Target, an FeS cluster biogenesis domain-containing protein from Lactobacillaceae: MKIEVTEQAQAKLEKYVEADKKILLDLDDGFGRYSDEGTCALLTKFRILVLDEGADLSDYSVHLESPIGTIYFKDSAKAFLDDGMSLKVDPKTQLLVFSNTKEIIDKSVNIIDAK

Starting binder, a 126-residue nanobody: EVQLVESGGGLVQPGGSLRLSCAASGRGTIIFLMAWYRQAPGKGRELVAGITRQYRTNYADSVKGRFTISRDNAKNTLYLQMNSLRPEDTAVYYCAASQRLKNSPSHFSEENFAYWGQGTLVTVSS

The predicted pose of the binder on its target:
Amino acid sequence: MKIEVTEQAQAKLEKYVEADKKILLDLDDGFGRYSDEGTCALLTKFRILVLDEGADLSDYSVHLESPIGTIYFKDSAKAFLDDGMSLKVDPKTQLLVFSNTKEIIDKSVNIIDAK
Amino acid sequence: EVQLVESGGGLVQPGGSLRLSCAASGRGTIIFLMAWYRQAPGKGRELVAGITRQYRTNYADSVKGRFTISRDNAKNTLYLQMNSLRPEDTAVYYCAASQRLKNSPSHFSEENFAYWGQGTLVTVSS
């Protein structure tokens, strides 16, 4: 399964990809190993988590093929997946925008270096 | 769309030197990977050297220590300094560019390059 990542979006992740970090496209729903305390599960919010090579990825068994290598995806969020997913950069805000064929899923995706 | 134009090829005697240049042009495109390939008559194209936007390099064993790849990110220009040239270095040299940060399996695979120059001929002969 593939996700498009535009050149501008790749540039935002360049240093992490060059360092061989694990890149997760994470639904921040308040559940799972890396979830922030207090996140409201009723709001759709995604983030890019940047983790070290040895990180536990057991909750992220969906693997997306991309121009930056494998992007790990949370199993519980697989309903958002389709054949036309993309990560782009909003030229005004400079934030990552996650979309599929049906909708813009999150237009303010933050990059979180969780080590 | 990226356009690549090579220059600097020519005829040189064994042991000589040449410097190849490749000018990349195109709007709205970030070039993450650049490489030199070469093709001798009747042979397939082979990687000579590659370089990332962060200046990490990869060389074919046959040219290591004799050739130096470099790039100027401000000018979007790729260079190949070729020293101690041998007759087996005779080939058409191609500049290649990629919009992908990472190629599987982390090598400069030919199929991952979407943009190619027209080539410049290097002949090493007495």
């Amino acid at each position: 399964m593939k996700i498009e990542v535009t050149e501008q979006a790749q540039a935002k992740l360049e240093k992490y990809v060059e360092a061989d970090k694990k890149i997760l496209l994470d639904l921040d729903d308040g559940f799972g190993r890396y979830s922030d305390e207090g996140t409201c599960a009723l709001l759709t919010k995604f983030r890019i988590l940047v983790l070290d090579e040895g990180a536990d990825l057991s909750d992220y068994s969906v693997h997306l093929e991309s121009p930056i290598g494998t992007i790990y995806f949370k199993d519980s969020a697989k309903a958002f997946l389709d054949d036309g997913m993309s990560l782009k950069v909003d030229p005004k805000t400079q934030l990552l925008v996650f979309s599929n064929t049906k909708e813009i899923i999150d237009k303010s995706v933050n990059i979180i270096d969780a080590k | 769309e990226v356009q690549l134009v090579e220059s600097g090829g020519g005829l040189v005697q064994p042991g000589g030197s040449l410097r190849l240049s490749c000018a990349a042009s195109g709007r709205g495109t970030i070039i993450f990977l650049m490489a030199w390939y070469r093709q001798a008559p009747g042979k397939g194209r082979e990687l000579v050297a590659g370089i990332t936007r962060q200046y990490r390099t990869n060389y074919a064993d046959s040219v290591k220590g004799r050739f130096t790849i470099s790039r100027d990110n401000a000018k979007n220009t790729l260079y190949l300094q070729m020293n101690s040239l041998r007759p087996e270095d005779t080939a058409v040299y191609y500049c290649a560019a990629s919009q992908r940060l990472k190629n599987s399996p982390s090598h400069f695979s030919e199929e991952n390059f979407a943009y190619w120059g027209q080539g410049t001929l290097v002949t090493v002969s007495s």

The site has two parts. One is a helical stretch of the target, where the acidic Glu7, Glu14 and Glu18 lie among Gln8, Gln10, Ala11, Lys15 and Val17, with Asp20 in the loop just beyond. The other is the target's Pro67, Ile68 and Gly69 loop, which leads into a strand at Thr70.

Numbering is sequential along each chain and follows no antibody scheme. All structures and binding outcomes here are computed predictions, and none has been measured. Each candidate carries one mutation relative to the parent, meaning the best design so far.

## Candidate 1: Q54R

This mutation replaces Gln54 in the binder's CDR2 with arginine. The starting design cannot be placed reliably on the target, so the glutamine has no contacts to assign. With Q54R, binding is predicted to improve greatly, and this candidate becomes the parent.

Arg54 lies against the target's Glu14, Lys15 and Glu18 and forms a salt bridge with Glu18. A long, positive side chain plausibly helps settle CDR2 on this acidic helix.

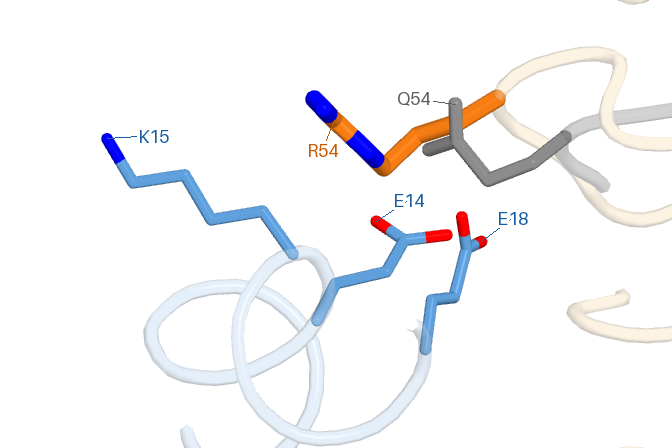
Q54R beside target Glu14, Lys15 and Glu18, with the old side chain in gray, the new one in orange and target residues in blue. In every panel, a dashed line is a polar contact in that particular model; the discussion ignores those that don't recur across predictions.

## Candidate 2: R54M

Methionine replaces the same arginine, which touches target Glu14 and Lys15 and pairs with Glu18. The binder bearing R54M is predicted to engage the target far less tightly than the parent does, so Arg54 stays.

No dependable pose emerges. Methionine keeps much of the length but has no charge, which suggests that this parent relies on the salt bridge.

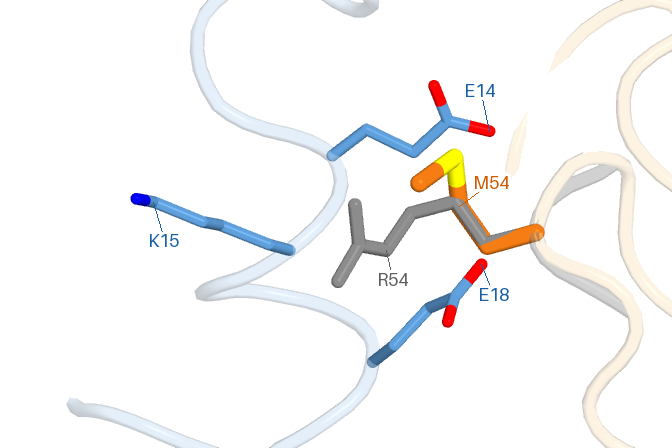
R54M laid onto the parent's pose, with target Glu14, Lys15 and Glu18.

## Candidate 3: R53K

The neighbouring CDR2 residue, Arg53, rests against target Glu14 and forms a salt bridge with it. Changing it to lysine registers as a large predicted regression from the parent.

The binder again lacks a reliable placement, although its charge is preserved. Arginine's longer reach and broad guanidinium group, which can donate several hydrogen bonds, may be what Glu14 requires.

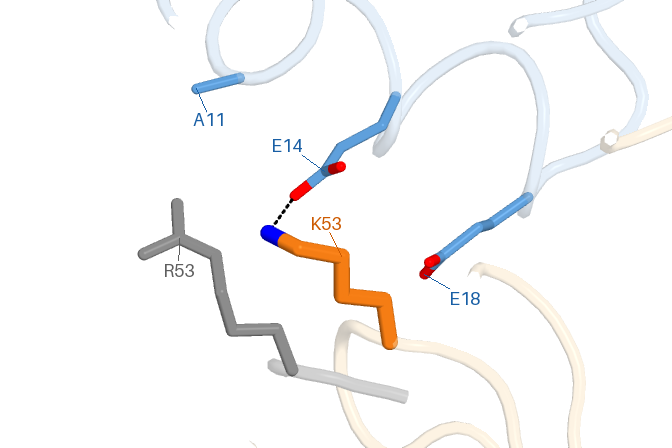
R53K with target Ala11, Glu14 and Glu18.

## Candidate 4: Q99N

In CDR3, Gln99 leans on target Glu7 and hydrogen-bonds to it, while its backbone bonds to target Gln10. Asparagine offers the same amide on a shorter stem. The Q99N variant is predicted to bind more strongly than the parent, and it is carried forward.

Asn99 retains only the Glu7 hydrogen bond in this model, and contacts shift further along the loop. Binder Asn103 gains hydrogen bonds to the backbones of target Lys21 and Ile68 and meets Gly69. Binder Lys102 leaves target Val17 and Ile68 and loses its salt bridge with Asp20. The benefit may therefore come from how CDR3 settles as a whole.

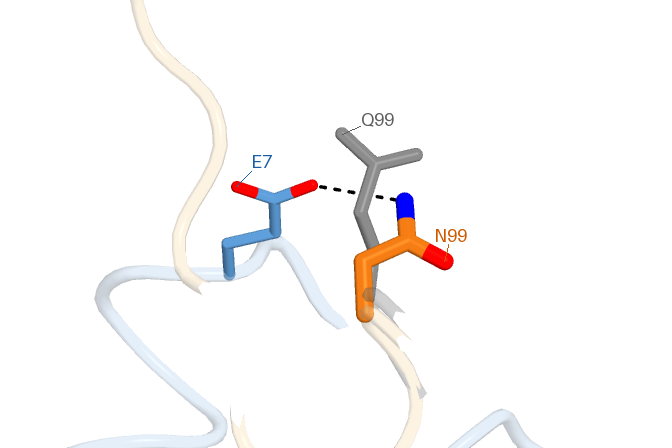
Q99N with target Glu7.

## Candidate 5: K102G

Lys102 in CDR3 now holds the target only through a backbone-to-backbone hydrogen bond with Pro67. If it were replaced by glycine, binding would be expected to improve. K102G joins Q54R and Q99N in the parent.

Gly102 keeps that bond, and binder Pro105 comes to rest on target Val17 and Glu18. In exchange, binder Asn103 loses its bonds to target Lys21 and Ile68, and binder His107 loses one to the backbone of target Val17. Removing an idle side chain likely gives the loop the room or flexibility to fit better.

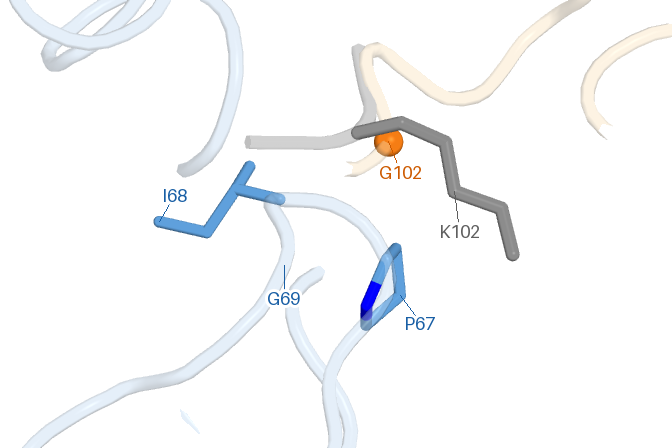
K102G with target Pro67, Ile68 and Gly69.

## Candidate 6: R100W

Tryptophan replaces CDR3's Arg100, which sits against target Pro67. The binder bearing R100W is expected to engage the target less tightly than the parent does.

Trp100 touches the same proline, so the contacts do not explain the decline. Losing a positive charge near an acidic site is one possible cause.

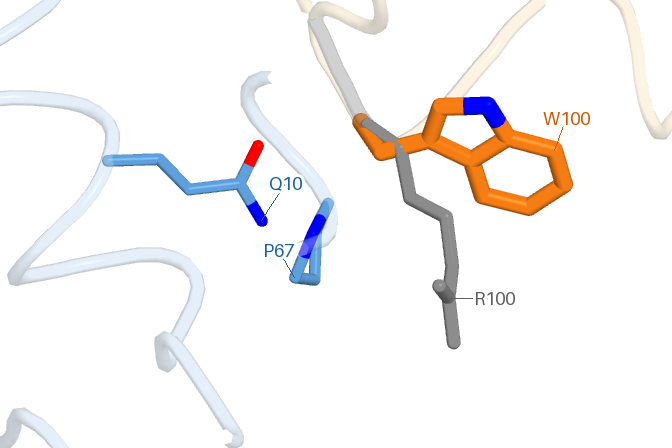
R100W with target Gln10 and Pro67.

## Candidate 7: R54M

Methionine returns to position 54, now in a parent carrying Asn99 and Gly102. The arginine it replaces still spans target Glu14, Lys15 and Glu18, with a salt bridge to the last. The prediction for R54M is essentially no change from the parent, which keeps Arg54.

Met54 covers the same three residues without the salt bridge. The contrast with candidate 2 suggests that the altered CDR3 holds the binder well enough for packing alone to suffice here. A mutation's cost can depend on the rest of the interface.

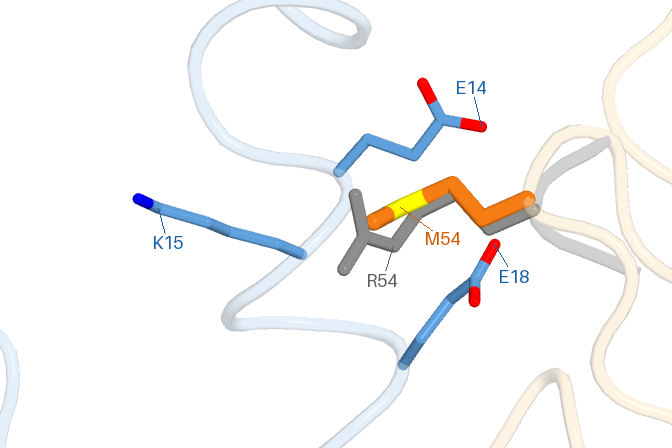
R54M with target Glu14, Lys15 and Glu18.

## Candidate 8: I30M

Ile30 in CDR1 touches target Glu7 and hydrogen-bonds to it through the binder's backbone. The I30M variant is expected to bind on par with the parent, and it is not adopted.

Met30 keeps both interactions and also reaches target Ala11, to no evident benefit. The backbone bond, available to either residue, may matter more than the shape of the side chain.

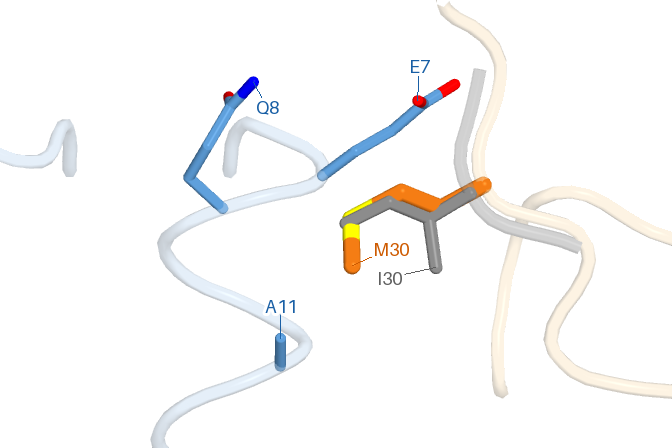
I30M with target Glu7, Gln8 and Ala11.

## Candidate 9: S104T

Ser104 in CDR3 only grazes target Asp20, and threonine adds a methyl group to it. If S104T were made, binding would be expected to suffer.

Thr104 makes the same marginal contact, leaving no clear cause at the interface. Branching next to the backbone might disfavor the loop's bound shape.

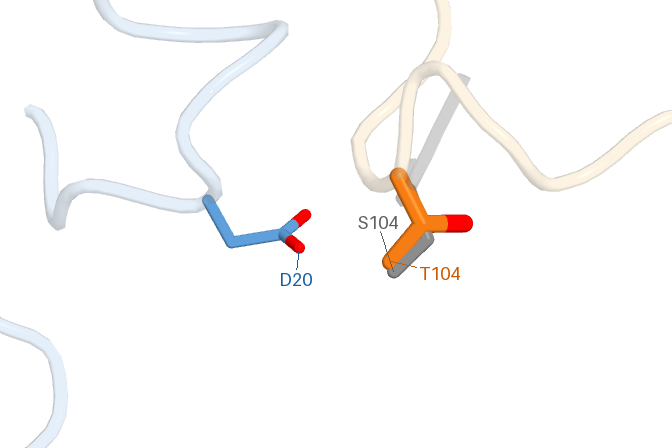
S104T with target Asp20.

## Candidate 10: R54E

This mutation reverses the charge of binder Arg54, which lies along target Glu14 and Lys15 and pairs with Glu18. The binder bearing R54E is predicted to engage the target far less tightly than the parent does.

The model finds no convincing pose. Since this parent tolerates neutral methionine, the missing salt bridge is an insufficient explanation. Repulsion from the two target glutamates is more likely.

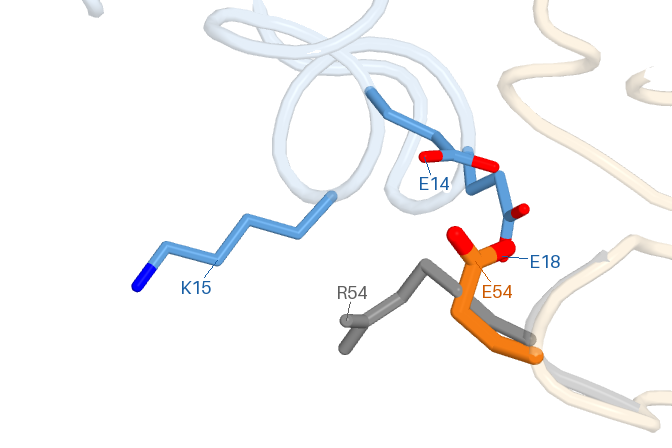
R54E laid onto the parent's pose, with target Glu14, Lys15 and Glu18.

## Candidate 11: S104F

An aromatic ring replaces the hydroxyl of binder Ser104, at the fringe of target Asp20. S104F comes out as a predicted regression from the parent.

Phe104 makes fuller contact with Asp20, but binder Pro105 loses target Val17 and Glu18. That looks a poor trade, as a nonpolar ring offers a carboxylate little. Together with S104T, it suggests that the loop prefers a small residue here.

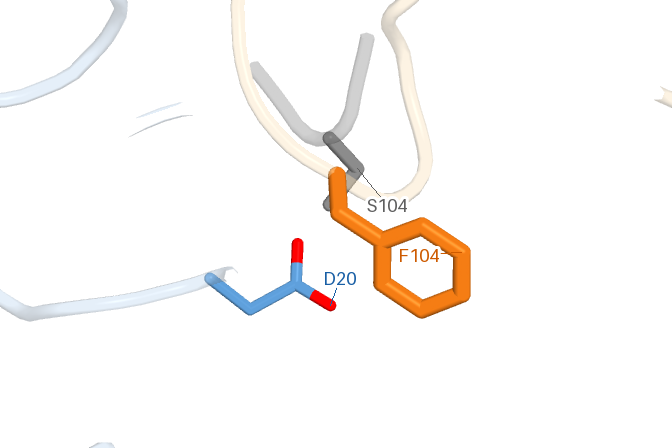
S104F with target Asp20.

## Candidate 12: N103L

Asn103 in CDR3 lies against target Gly69 and hydrogen-bonds to the backbone of Thr70. Leucine is similar in size but nonpolar. The N103L variant is predicted to show weaker binding than the parent.

Leu103 still meets Gly69, but its side chain cannot make the hydrogen bond. That loss probably accounts for the difference, since exposed backbone is best met by a polar partner.

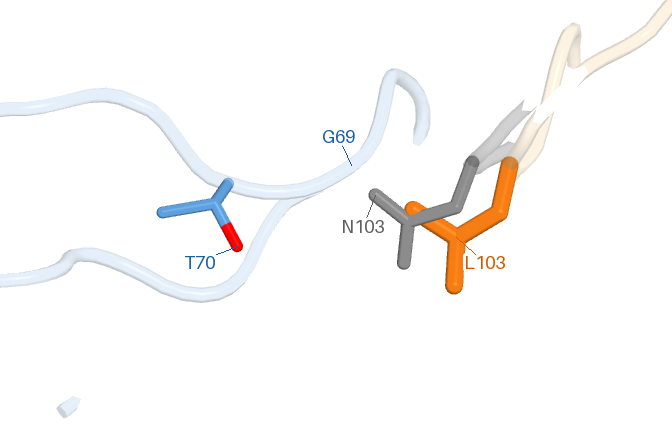
N103L with target Gly69 and Thr70.

## Candidate 13: F32Y

Phe32 in CDR1 nestles among target Glu7, Gln10, Ala11 and Glu14. If a hydroxyl is added by F32Y, binding is predicted to be severely compromised.

Tyr32 gains hydrogen bonds to the backbones of Glu7 and Ala11, but no longer packs against Glu7. Binder Arg53 also loses its packing against target Glu14, as does binder Leu101 against target Gln10. Fitting the hydroxyl in seems to disturb the neighbours by more than the new bonds repay.

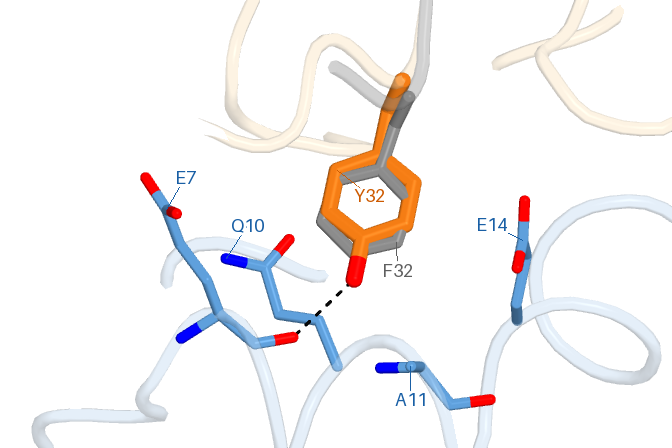
F32Y with target Glu7, Gln10, Ala11 and Glu14.

## Candidate 14: P105W

Tryptophan replaces CDR3's Pro105, which rests on target Val17 and Glu18. The binder bearing P105W is modelled as engaging the target less tightly than the parent does.

Trp105 loses both contacts and merely brushes target Asp20. The indole is probably too large for the space proline fills, and the loop also gives up proline's backbone constraint.

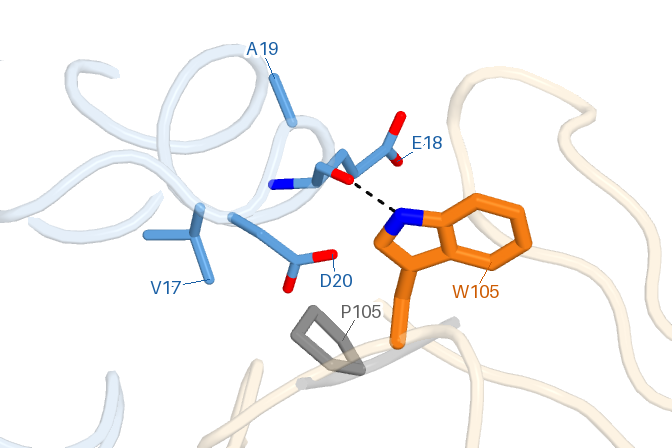
P105W with target Val17, Glu18, Ala19 and Asp20.

## Candidate 15: T52I

Thr52 in CDR2 touches target Glu18 and hydrogen-bonds to it. Isoleucine keeps the branching but has no hydroxyl. The computed result for T52I is a large regression from the parent.

No trustworthy pose remains to inspect. A likely cause is that the Glu18 carboxylate would lose a hydrogen-bond donor and face a bulkier, nonpolar group.

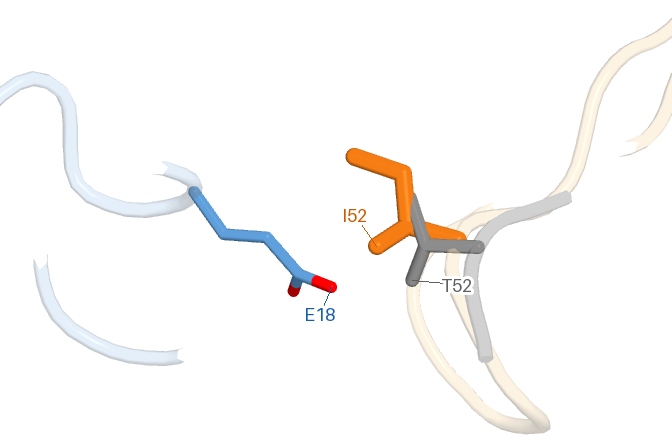
T52I laid onto the parent's pose, with target Glu18.

## Candidate 16: G102M

Methionine puts a flexible side chain on binder Gly102, whose backbone bonds to that of target Pro67. The G102M variant is expected to bind more weakly than the parent.

Met102 keeps the bond and adds packing against target Pro67 and Ile68, while binder Pro105 loses target Val17. The local gain appears to cost the loop its fit further along.

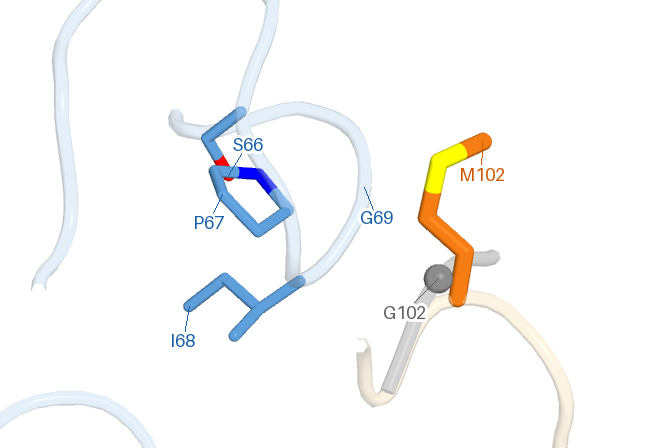
G102M with target Ser66, Pro67, Ile68 and Gly69.

## Candidate 17: G102F

Phenylalanine places a rigid ring on the same glycine, the backbone partner of target Pro67. If G102F were made, predicted binding would be much weaker.

Phe102 loses the backbone bond and only skims target Val17, Pro67 and Ile68. Binder Pro105 leaves both Val17 and Glu18 on the target. Lysine, methionine and phenylalanine all rank below glycine, which suggests that bulk here keeps CDR3 from seating fully.

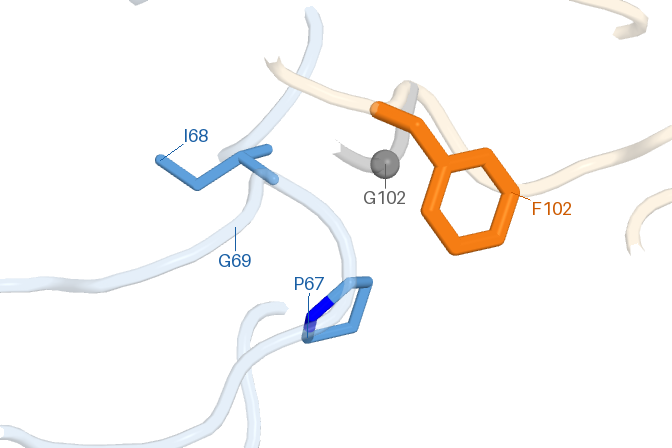
G102F with target Pro67, Ile68 and Gly69.

## The best design and what the target wants

The best design is candidate 5, which carries Q54R, Q99N and K102G: EVQLVESGGGLVQPGGSLRLSCAASGRGTIIFLMAWYRQAPGKGRELVAGITRRYRTNYADSVKGRFTISRDNAKNTLYLQMNSLRPEDTAVYYCAASNRLGNSPSHFSEENFAYWGQGTLVTVSS

It is predicted to bind far better than the starting design, and its interface is modelled with confidence.

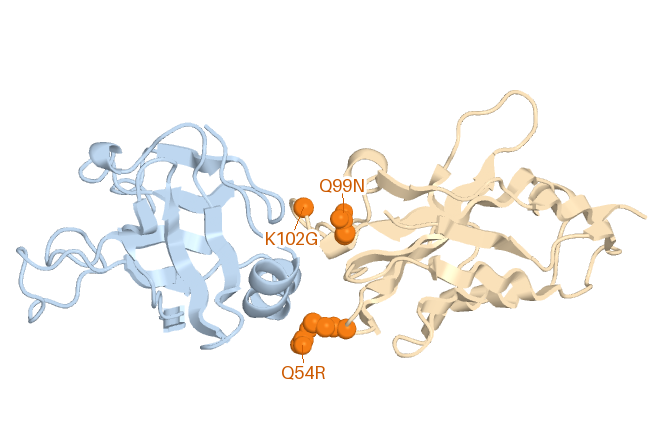
The whole final complex, with the target in pale blue, the binder in pale orange and the side chains that differ from the start as orange spheres.

Against the target's Glu14 and Glu18, the predictions favor a polar, positive CDR2: a hydroxyl at Thr52, arginine rather than lysine at 53, and a long side chain at 54. Arginine is the safer choice at 54, because methionine matches it only in the parent with Asn99 and Gly102. In CDR1, they favor phenylalanine at 32 against the target helix, while position 30 accepts isoleucine or methionine.

In CDR3, they favor asparagine at 99 and 103, bonding to target Glu7 and the Thr70 backbone respectively, and arginine over tryptophan at 100. The backbones of binder Asn99 and Leu101 both bond to target Gln10 in the final model. Leu101 also links the two parts of the site, touching target Gln10, Glu14, Val17 and Ile68 and bonding to the Pro67 backbone, though no candidate tests a replacement. The loop fares best with compact residues at Gly102, Ser104 and Pro105.

The predictions argue against a negative charge at binder position 54, nonpolar replacements at 52 or 103, a hydroxyl on the ring at 32, and added bulk at 102, 104 or 105. Extra contacts at one residue are not favored when its neighbours lose their fit against the target helix.